Nanobody recognition of an archease domain-containing protein

The target was an archease domain-containing protein from unclassified Candidatus Omnitrophota, possibly a single domain of it: MKKFELIEHTADIGVRVYAEDLKELFKNSAQALISLLVNEKKEGRKEKAIKLEAESLEELLVNWLNELISLFFAEKFLFCSCDLEIKENKPLKTLEAKIKGIDFDPYSNKINMEIKAATYHNLKIKKKQDKLEVDIIFDI

The starting nanobody, numbered sequentially along its chain, was: EVQLVESGGGLVQAGGSLRLSCVASGITLDNGLTAWYRQPPGNERDWVATIVNDLTAYADSVKGRFTVSRDNAKNTLYLQMNSLEPEDTATYYCWDHRNKIWGQGTLVTVSS

Structure prediction before any mutation:
């Protein structure tokens, strides 16, 4: 199954992400982000923990991606893979992730592009035929 | 000198095919974000296709007919245009996001 693809956008860049469930949707969204930043998949051995809360799944997704962007550009850490759990409690949704990655300096190495942030532009997680889909627009 | 140079444009009958090339000099395209745009006569420049890493996207008007690709060994971006329609008539430009540069353009004219 296709995990993500580029989509049309005028001044920024976007991806459409597909998944069977919410955990996979967040994982595939992270992989889409990494594919925009660097060429090659890598295996990570350095671990970090991430804990996030938000009032909606869409906000949680943006916070998740922006944490990974911040790790990459500010802390020189390239996300590779993760184990994560999402709880849809009310009023807050929570994400707990154990991520694996590598030290990677985006200012000393060639990267595909710079990304400033994941945005809320038209952000809606949709359910189609028992599968999930989301369009994510990045500010570049 | 840093530049992008498009070629491969010309006159073609509707239903025909053309392949455009965009050769980069003084910079390396690599897997960075590059794109094709087109400017129909008397109109604004419209997005056609984008490639970054191995990911591609197309405007709805060309989806299924046009294919963007890149040959890093030749430092060249391509646009394969099939099933051309008169509405595809435009000057086609390549663009490199990292360096923020445009090519000079190549004219494609599709006759009925």
């Amino acid at each position: 199954m296709k995990k993500f693809e580029l989509i049309e956008h005028t001044a920024d860049i976007g991806v459409r992400v597909y998944a069977e469930d919410l955990k996979e949707l967040f994982k595939n969204s992270a992989q889409a982000l990494i594919s925009l930043l660097v060429n090659e998949k890598k295996e990570g051995r350095k671990e970090k923990a991430i804990k996030l809360e938000a009032e909606s799944l869409e906000e949680l997704l943006v916070n998740w991606l922006n944490e990974l962007i911040s790790l990459f550009f500010a802390e020189k850490f390239l996300f590779c893979s993760c184990d994560l759990e999402i709880k849809e409690n009310k009023p807050l949704k929570t994400l707990e992730a154990k991520i694996k990655g590598i030290d990677f300096d985006p200012y000393s190495n060639k990267i595909n592009m710079e990304i400033k942030a994941a945005t809320y532009h038209n952000l809606k997680i949709k359910k189609k035929q028992d599968k999930l889909e989301v369009d994510i627009i990045f500010d570049i | 000198e840093v530049q992008l140079v498009e070629s491969g444009g010309g006159l073609v009958q509707a239903g025909g095919s053309l392949r455009l090339s965009c050769v980069a000099s003084g910079i390396t395209l690599d897997n960075g974000l590059t794109a094709w745009y087109r400017q129909p006569p008397g109109n604004e420049r419209d997005w056609v296709a984008t490639i970054v890493n191995d990911l591609t996207a197309y405007a709805d008007s060309v989806k299924g007919r046009f294919t963007v690709s890149r040959d890093n060994a030749k430092n060249t971006l391509y646009l394969q245009m099939n099933s051309l329609e008169p509405e595809d008539t435009a000057t086609y430009y390549c663009w490199d996001h990292r360096n923020k540069i445009w090519g000079q353009g190549t004219l494609v004219t599709v006759s009925s």

All structures and outcomes here came from computational prediction, and none was measured in a laboratory.

Round 1. The mutation p.His97Ile, in CDR3, ranked far lower than the starting design, which remained the reference. His97 had rested against the target's Ile140, whereas the mutant could not be placed on the target reliably. Isoleucine might have seemed a natural partner for another isoleucine, but the flat shape or polar nitrogens of the histidine ring may have mattered more than added hydrophobicity.

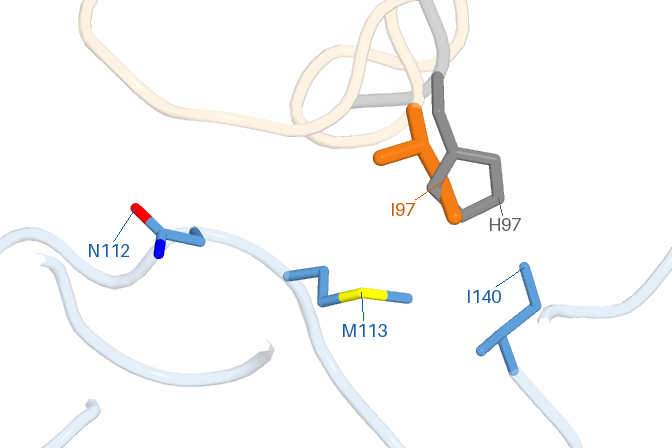
The p.His97Ile site with target Asn112, Met113 and Ile140, showing the old side chain in gray, the new one in orange and the target's residues in blue. Throughout, dashed lines are the polar contacts of just the one model drawn; the discussion ignores those that don't recur across predictions.

Round 2. With p.Asn31Tyr in CDR1, the design came out ahead in the prediction and became the reference. Asn31 had both touched and hydrogen-bonded to the target's Asn39, and tyrosine kept the contact without the bond. A broad aromatic surface plausibly served this exposed target loop better than a hydrogen bond for which water could compete.

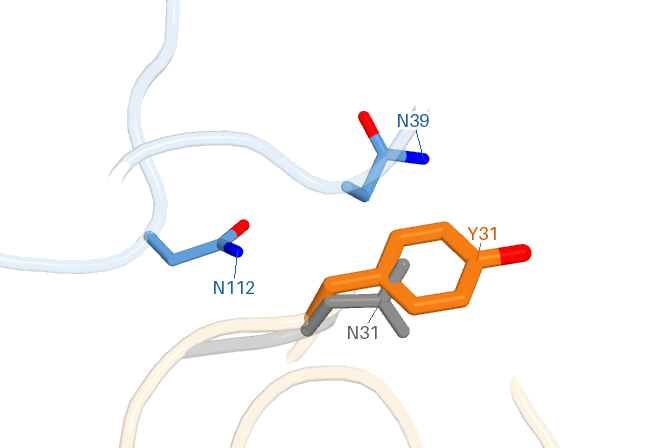
The p.Asn31Tyr site with target Asn39 and Asn112.

Round 3. The CDR1 mutation p.Leu33Ser was predicted to be strongly deleterious and was dropped. In the reference, Leu33 lay against the target's Ile13 and Met113. Serine still touched Met113, and its backbone formed a hydrogen bond with that of target Asn112, but it no longer reached Ile13. A small polar side chain probably left too much of this hydrophobic patch uncovered.

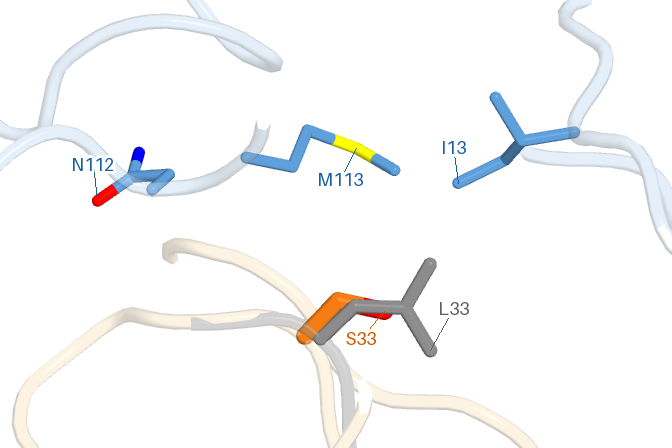
The p.Leu33Ser site with target Ile13, Asn112 and Met113.

Round 4. Predicted affinity was much lower with p.Tyr31Glu, so tyrosine stayed. Both side chains touched the target's Asn39, and the contacts alone did not explain the difference. Glutamate may have suffered from lacking the ring's surface while bringing an unpartnered charge to the interface.

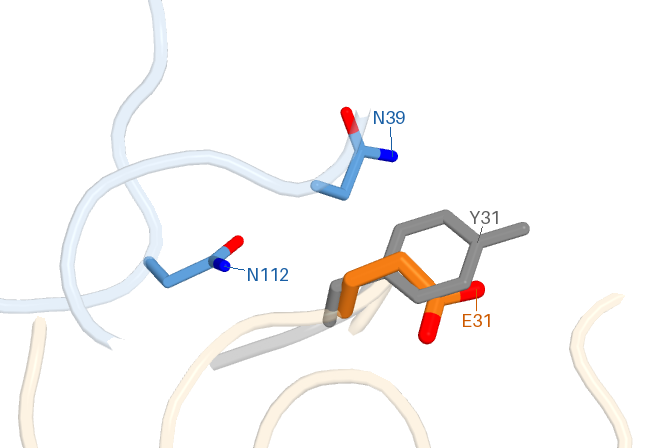
The p.Tyr31Glu site with target Asn39 and Asn112.

Round 5. The mutation p.Asp30Asn, also in CDR1, was predicted to be neutral, and the reference stood. Asp30 had leaned against the target's Lys110 and formed a salt bridge with it. The uncharged asparagine instead hydrogen-bonded to the backbone of target Asn109. Either the salt bridge contributed little, as is common near solvent, or the new bond made up for it.

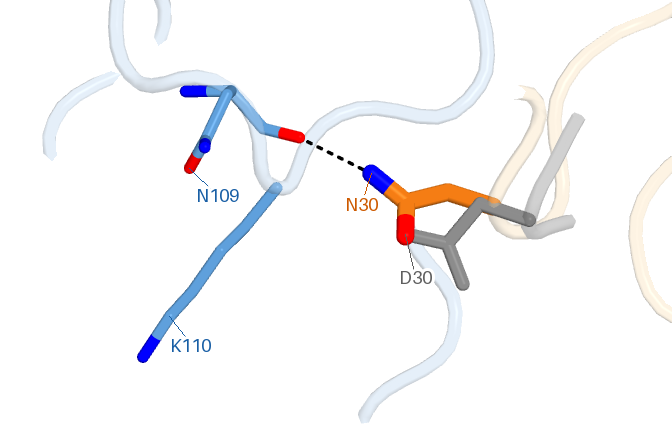
The p.Asp30Asn site with target Asn109 and Lys110.

Round 6. In CDR2, p.Asn53Leu fell far behind in the prediction and was discarded. Asn53 had hydrogen-bonded to the backbone of the target's Ser35 and Val38 while resting against Asn39. With leucine, no dependable binding arrangement emerged. Leucine is similar in size but has no side-chain hydrogen-bond donor, which suggested that the amide helped anchor the nanobody at the end of this target helix.

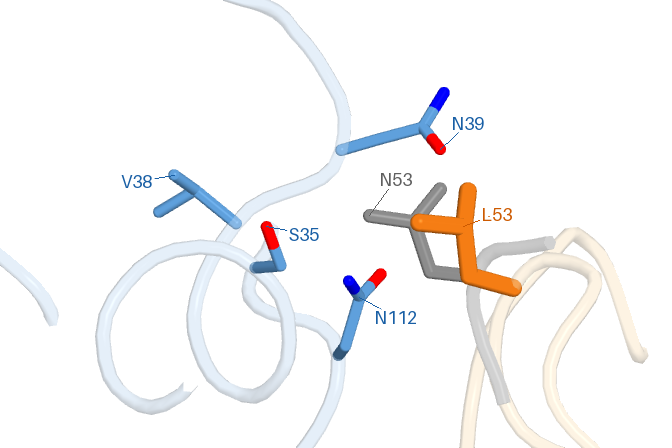
The p.Asn53Leu site with target Ser35, Val38, Asn39 and Asn112.

Round 7. A design combining p.Tyr31Thr and p.Leu33Trp was predicted to bind much worse, and neither mutation was kept. Thr31 preserved the contact with target Asn39 and added a hydrogen bond to Asn112. Trp33 retained target Met113 but exchanged Ile13 for His9 and Ile140. Elsewhere, the nanobody's Val52 gained a contact with Met113, while its Ala57 parted from target Ile7 and its His97 from Ile140. The bulky indole may have shifted the interface, although its effect could not be separated from the loss of Tyr31.

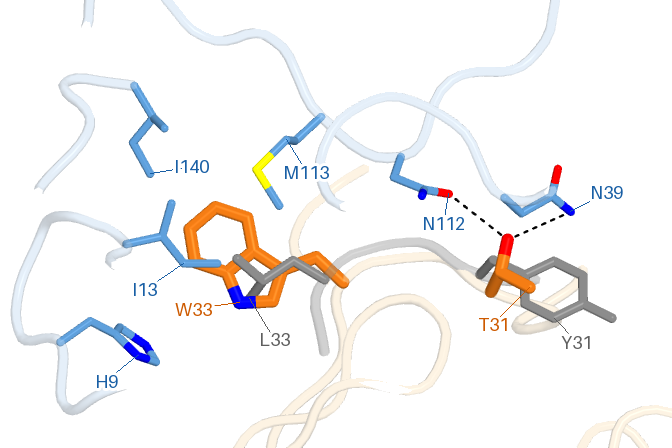
The p.Tyr31Thr and p.Leu33Trp sites with target His9, Ile13, Asn39, Asn112, Met113 and Ile140.

Round 8. The CDR1 mutation p.Thr28Gly ranked higher and was carried forward in the new reference. Thr28 had only grazed the target's Lys110, and glycine made no lasting contact, but its neighbors changed. Asp30 gained a backbone hydrogen bond to target Asn39 and lay less closely against Lys110, though their salt bridge survived. Tyr31 now also touched target Lys110 and Ile111. Glycine's backbone freedom probably let CDR1 settle into a better fit.

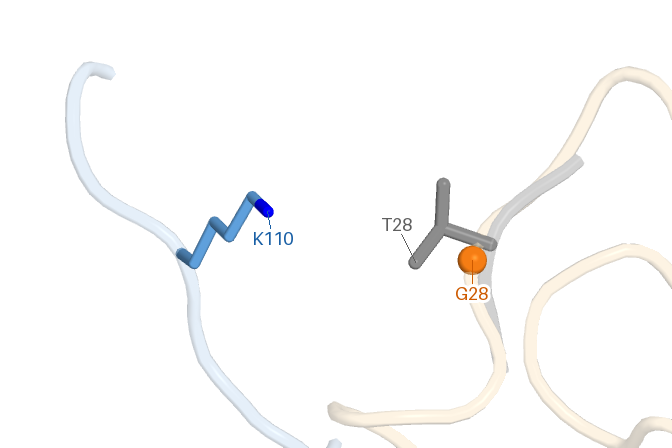
The p.Thr28Gly site with target Lys110.

Round 9. Predicted affinity was lower after p.Leu55Ile in CDR2, and leucine was retained. Leu55 had covered Phe4 and Leu6 on a target strand. Isoleucine touched both and also reached target Ser35, so no lost contact accounted for the result. Its branching next to the backbone may have suited the local shape less well.

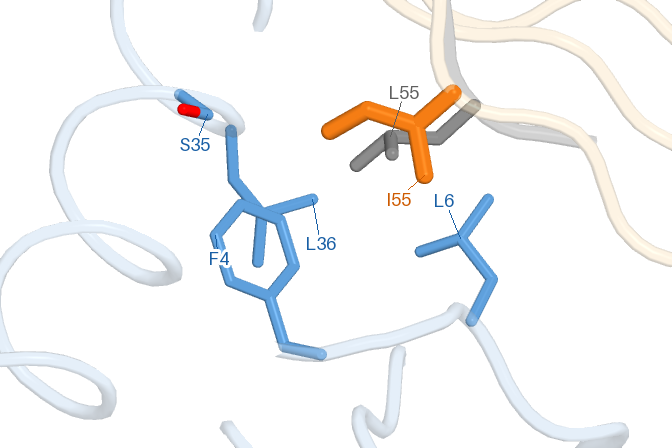
The p.Leu55Ile site with target Phe4, Leu6, Ser35 and Leu36.

Round 10. The mutation p.Leu33Tyr came out about level in the prediction and was not adopted. Tyrosine kept leucine's contact with target Met113 and traded Ile13 for Ile140. Contact with Ile13 was therefore dispensable, apparently provided that the side chain was large enough to cover other nonpolar surface, which serine had not done.

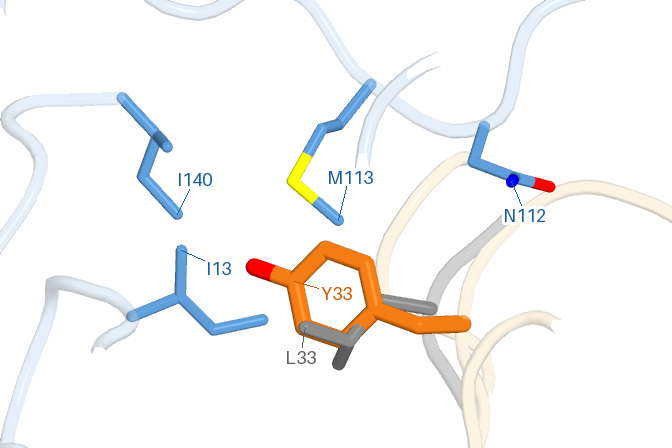
The p.Leu33Tyr site with target Ile13, Asn112, Met113 and Ile140.

Round 11. Together, p.Tyr31His and p.Asn53Arg ranked far lower, leaving the reference unchanged. His31 touched and hydrogen-bonded to target Asn39 but lacked tyrosine's contacts with Lys110 and Ile111. Arg53 lay against target Ser35 and Asn39, bonding to Ser35 and the Asn39 backbone in place of asparagine's bonds to the Ser35 and Val38 backbone. The backbone hydrogen bonds from the nanobody's Asp30 to Asn39 and from its Gly32 to Asn112 also disappeared. The new polar contacts apparently did not compensate, though neither mutation could be blamed individually.

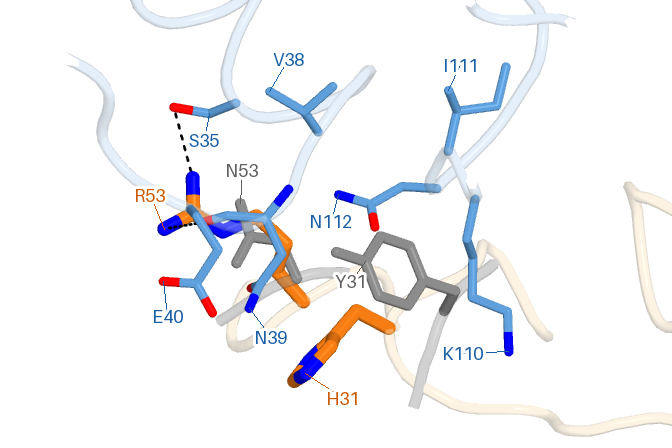
The p.Tyr31His and p.Asn53Arg sites with target Ser35, Val38, Asn39, Glu40, Lys110, Ile111 and Asn112.

Round 12. Predicted affinity was essentially unchanged by p.Asp30Gln, so aspartate remained. Glutamine preserved the backbone hydrogen bond to target Asn39 but gave up the salt bridge with Lys110. The nanobody's Arg98 gained a bond to the backbone of target Asn109, while Tyr31 lost touch with Ile111. As in round 5, a neutral amide was tolerated, suggesting that the charge at position 30 was not essential.

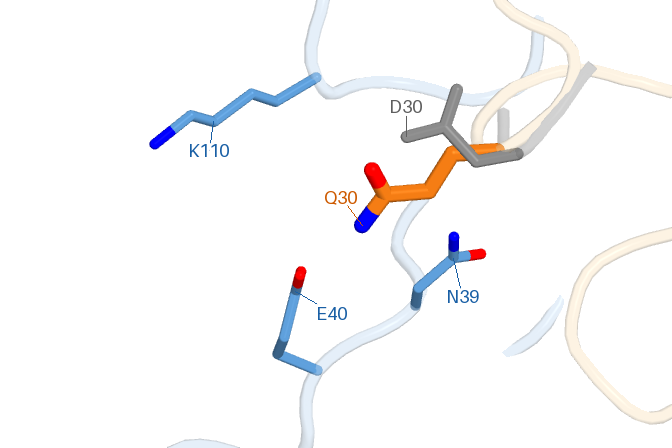
The p.Asp30Gln site with target Asn39, Glu40 and Lys110.

Round 13. The mutation p.Asn53Gln was predicted to bind far worse and was set aside. Like asparagine, glutamine hydrogen-bonded to the backbone of target Ser35 and Val38 and touched Asn39. The one contact lost was the salt bridge from the nanobody's Asp30 to Lys110, an unlikely explanation given rounds 5 and 12. The extra methylene may have strained the fit, implying that this site was sensitive to length as well as to hydrogen bonding.

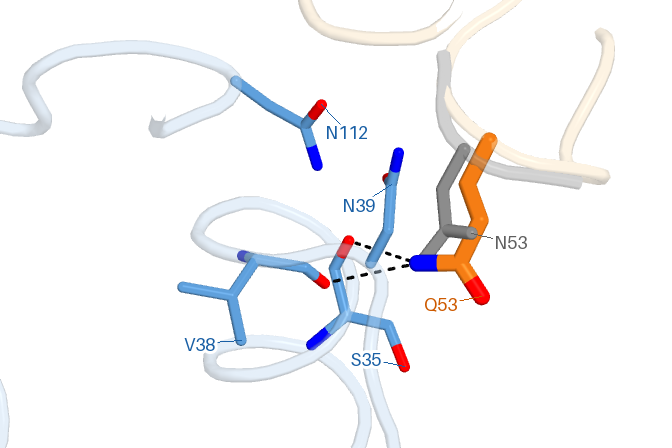
The p.Asn53Gln site with target Ser35, Val38, Asn39 and Asn112.

Round 14. The paired CDR1 mutations p.Leu33Ile and p.Thr34His were predicted to be beneficial, and both entered the reference. Ile33 met target Ile13 and Met113 just as leucine had, and neither threonine nor histidine at position 34 touched the target consistently. The contacts thus left the gain unexplained. A snugger fit at 33 or better loop support from 34 was possible, but neither mutation was tested alone.

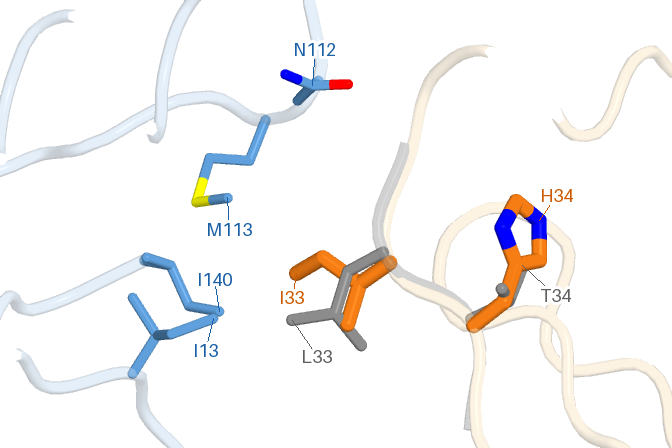
The p.Leu33Ile and p.Thr34His sites with target Ile13, Asn112, Met113 and Ile140.

Round 15. Combining p.Gly32Arg in CDR1 with p.Asn53Tyr put the design far behind in the prediction, and both were rejected. Gly32 had formed a backbone hydrogen bond to target Asn112, and Asn53 had bonded to the backbone of Ser35 and Val38. The double mutant yielded no trustworthy model of the complex. Either large side chain could have crowded a close approach to the target, and since replacing Asn53 alone had already been very costly, the effect of Arg32 remained unknown.

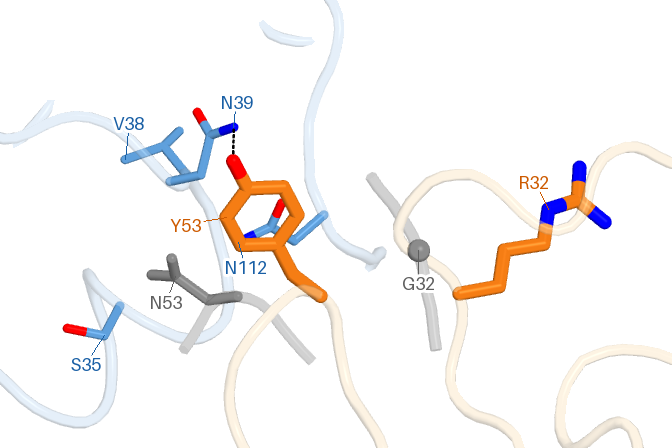
The p.Gly32Arg and p.Asn53Tyr sites with target Ser35, Val38, Asn39 and Asn112.

The best design overall was the reference from round 14, carrying p.Thr28Gly, p.Asn31Tyr, p.Leu33Ile and p.Thr34His. It ranked far higher than the starting nanobody, and its interface was predicted with confidence.

Its sequence was: EVQLVESGGGLVQAGGSLRLSCVASGIGLDYGIHAWYRQPPGNERDWVATIVNDLTAYADSVKGRFTVSRDNAKNTLYLQMNSLEPEDTATYYCWDHRNKIWGQGTLVTVSS

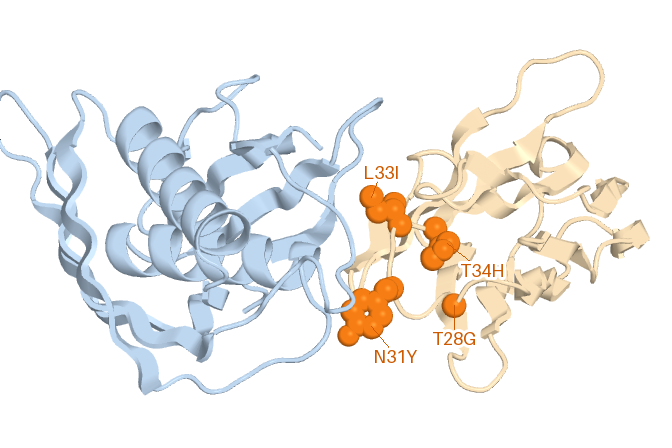
The whole final complex, with the target in pale blue, the nanobody in pale orange and the side chains that differ from the start as orange spheres.

For this target, the predictions favored a short amide at nanobody position 53, where asparagine bonded to the backbone of target Ser35 and Val38. In CDR1 they favored tyrosine at 31 against target Asn39, Lys110 and Ile111, flexible glycine at 28, and a sizeable, mainly nonpolar side chain at 33 over Met113, with Ile33 plus His34 ranking best. Position 30 accepted aspartate or a neutral amide. Leucine was preferred to isoleucine at 55, against target Phe4 and Leu6, and histidine to isoleucine at 97, against Ile140.

The remaining modelled contacts were never tested by a single mutation. The nanobody's Trp47, Thr50, Val52 and Ala57 lined the target's Leu6 to Glu8 stretch, with Val52 also reaching Asn112 and Met113. Its Gly32 backbone bonded to target Asn112, and its Arg98 to the backbone of Ile111 and Asn112.

The predictions argued against every replacement tried for Asn53, even glutamine, and against serine at 33 and glutamate at 31. Tryptophan at 33, arginine at 32, and threonine or histidine at 31 were suspect, but appeared only in double mutants. Overall, the predictions favored well-fitted side chains and preserved bonds to the target's backbone over simply adding polar contacts.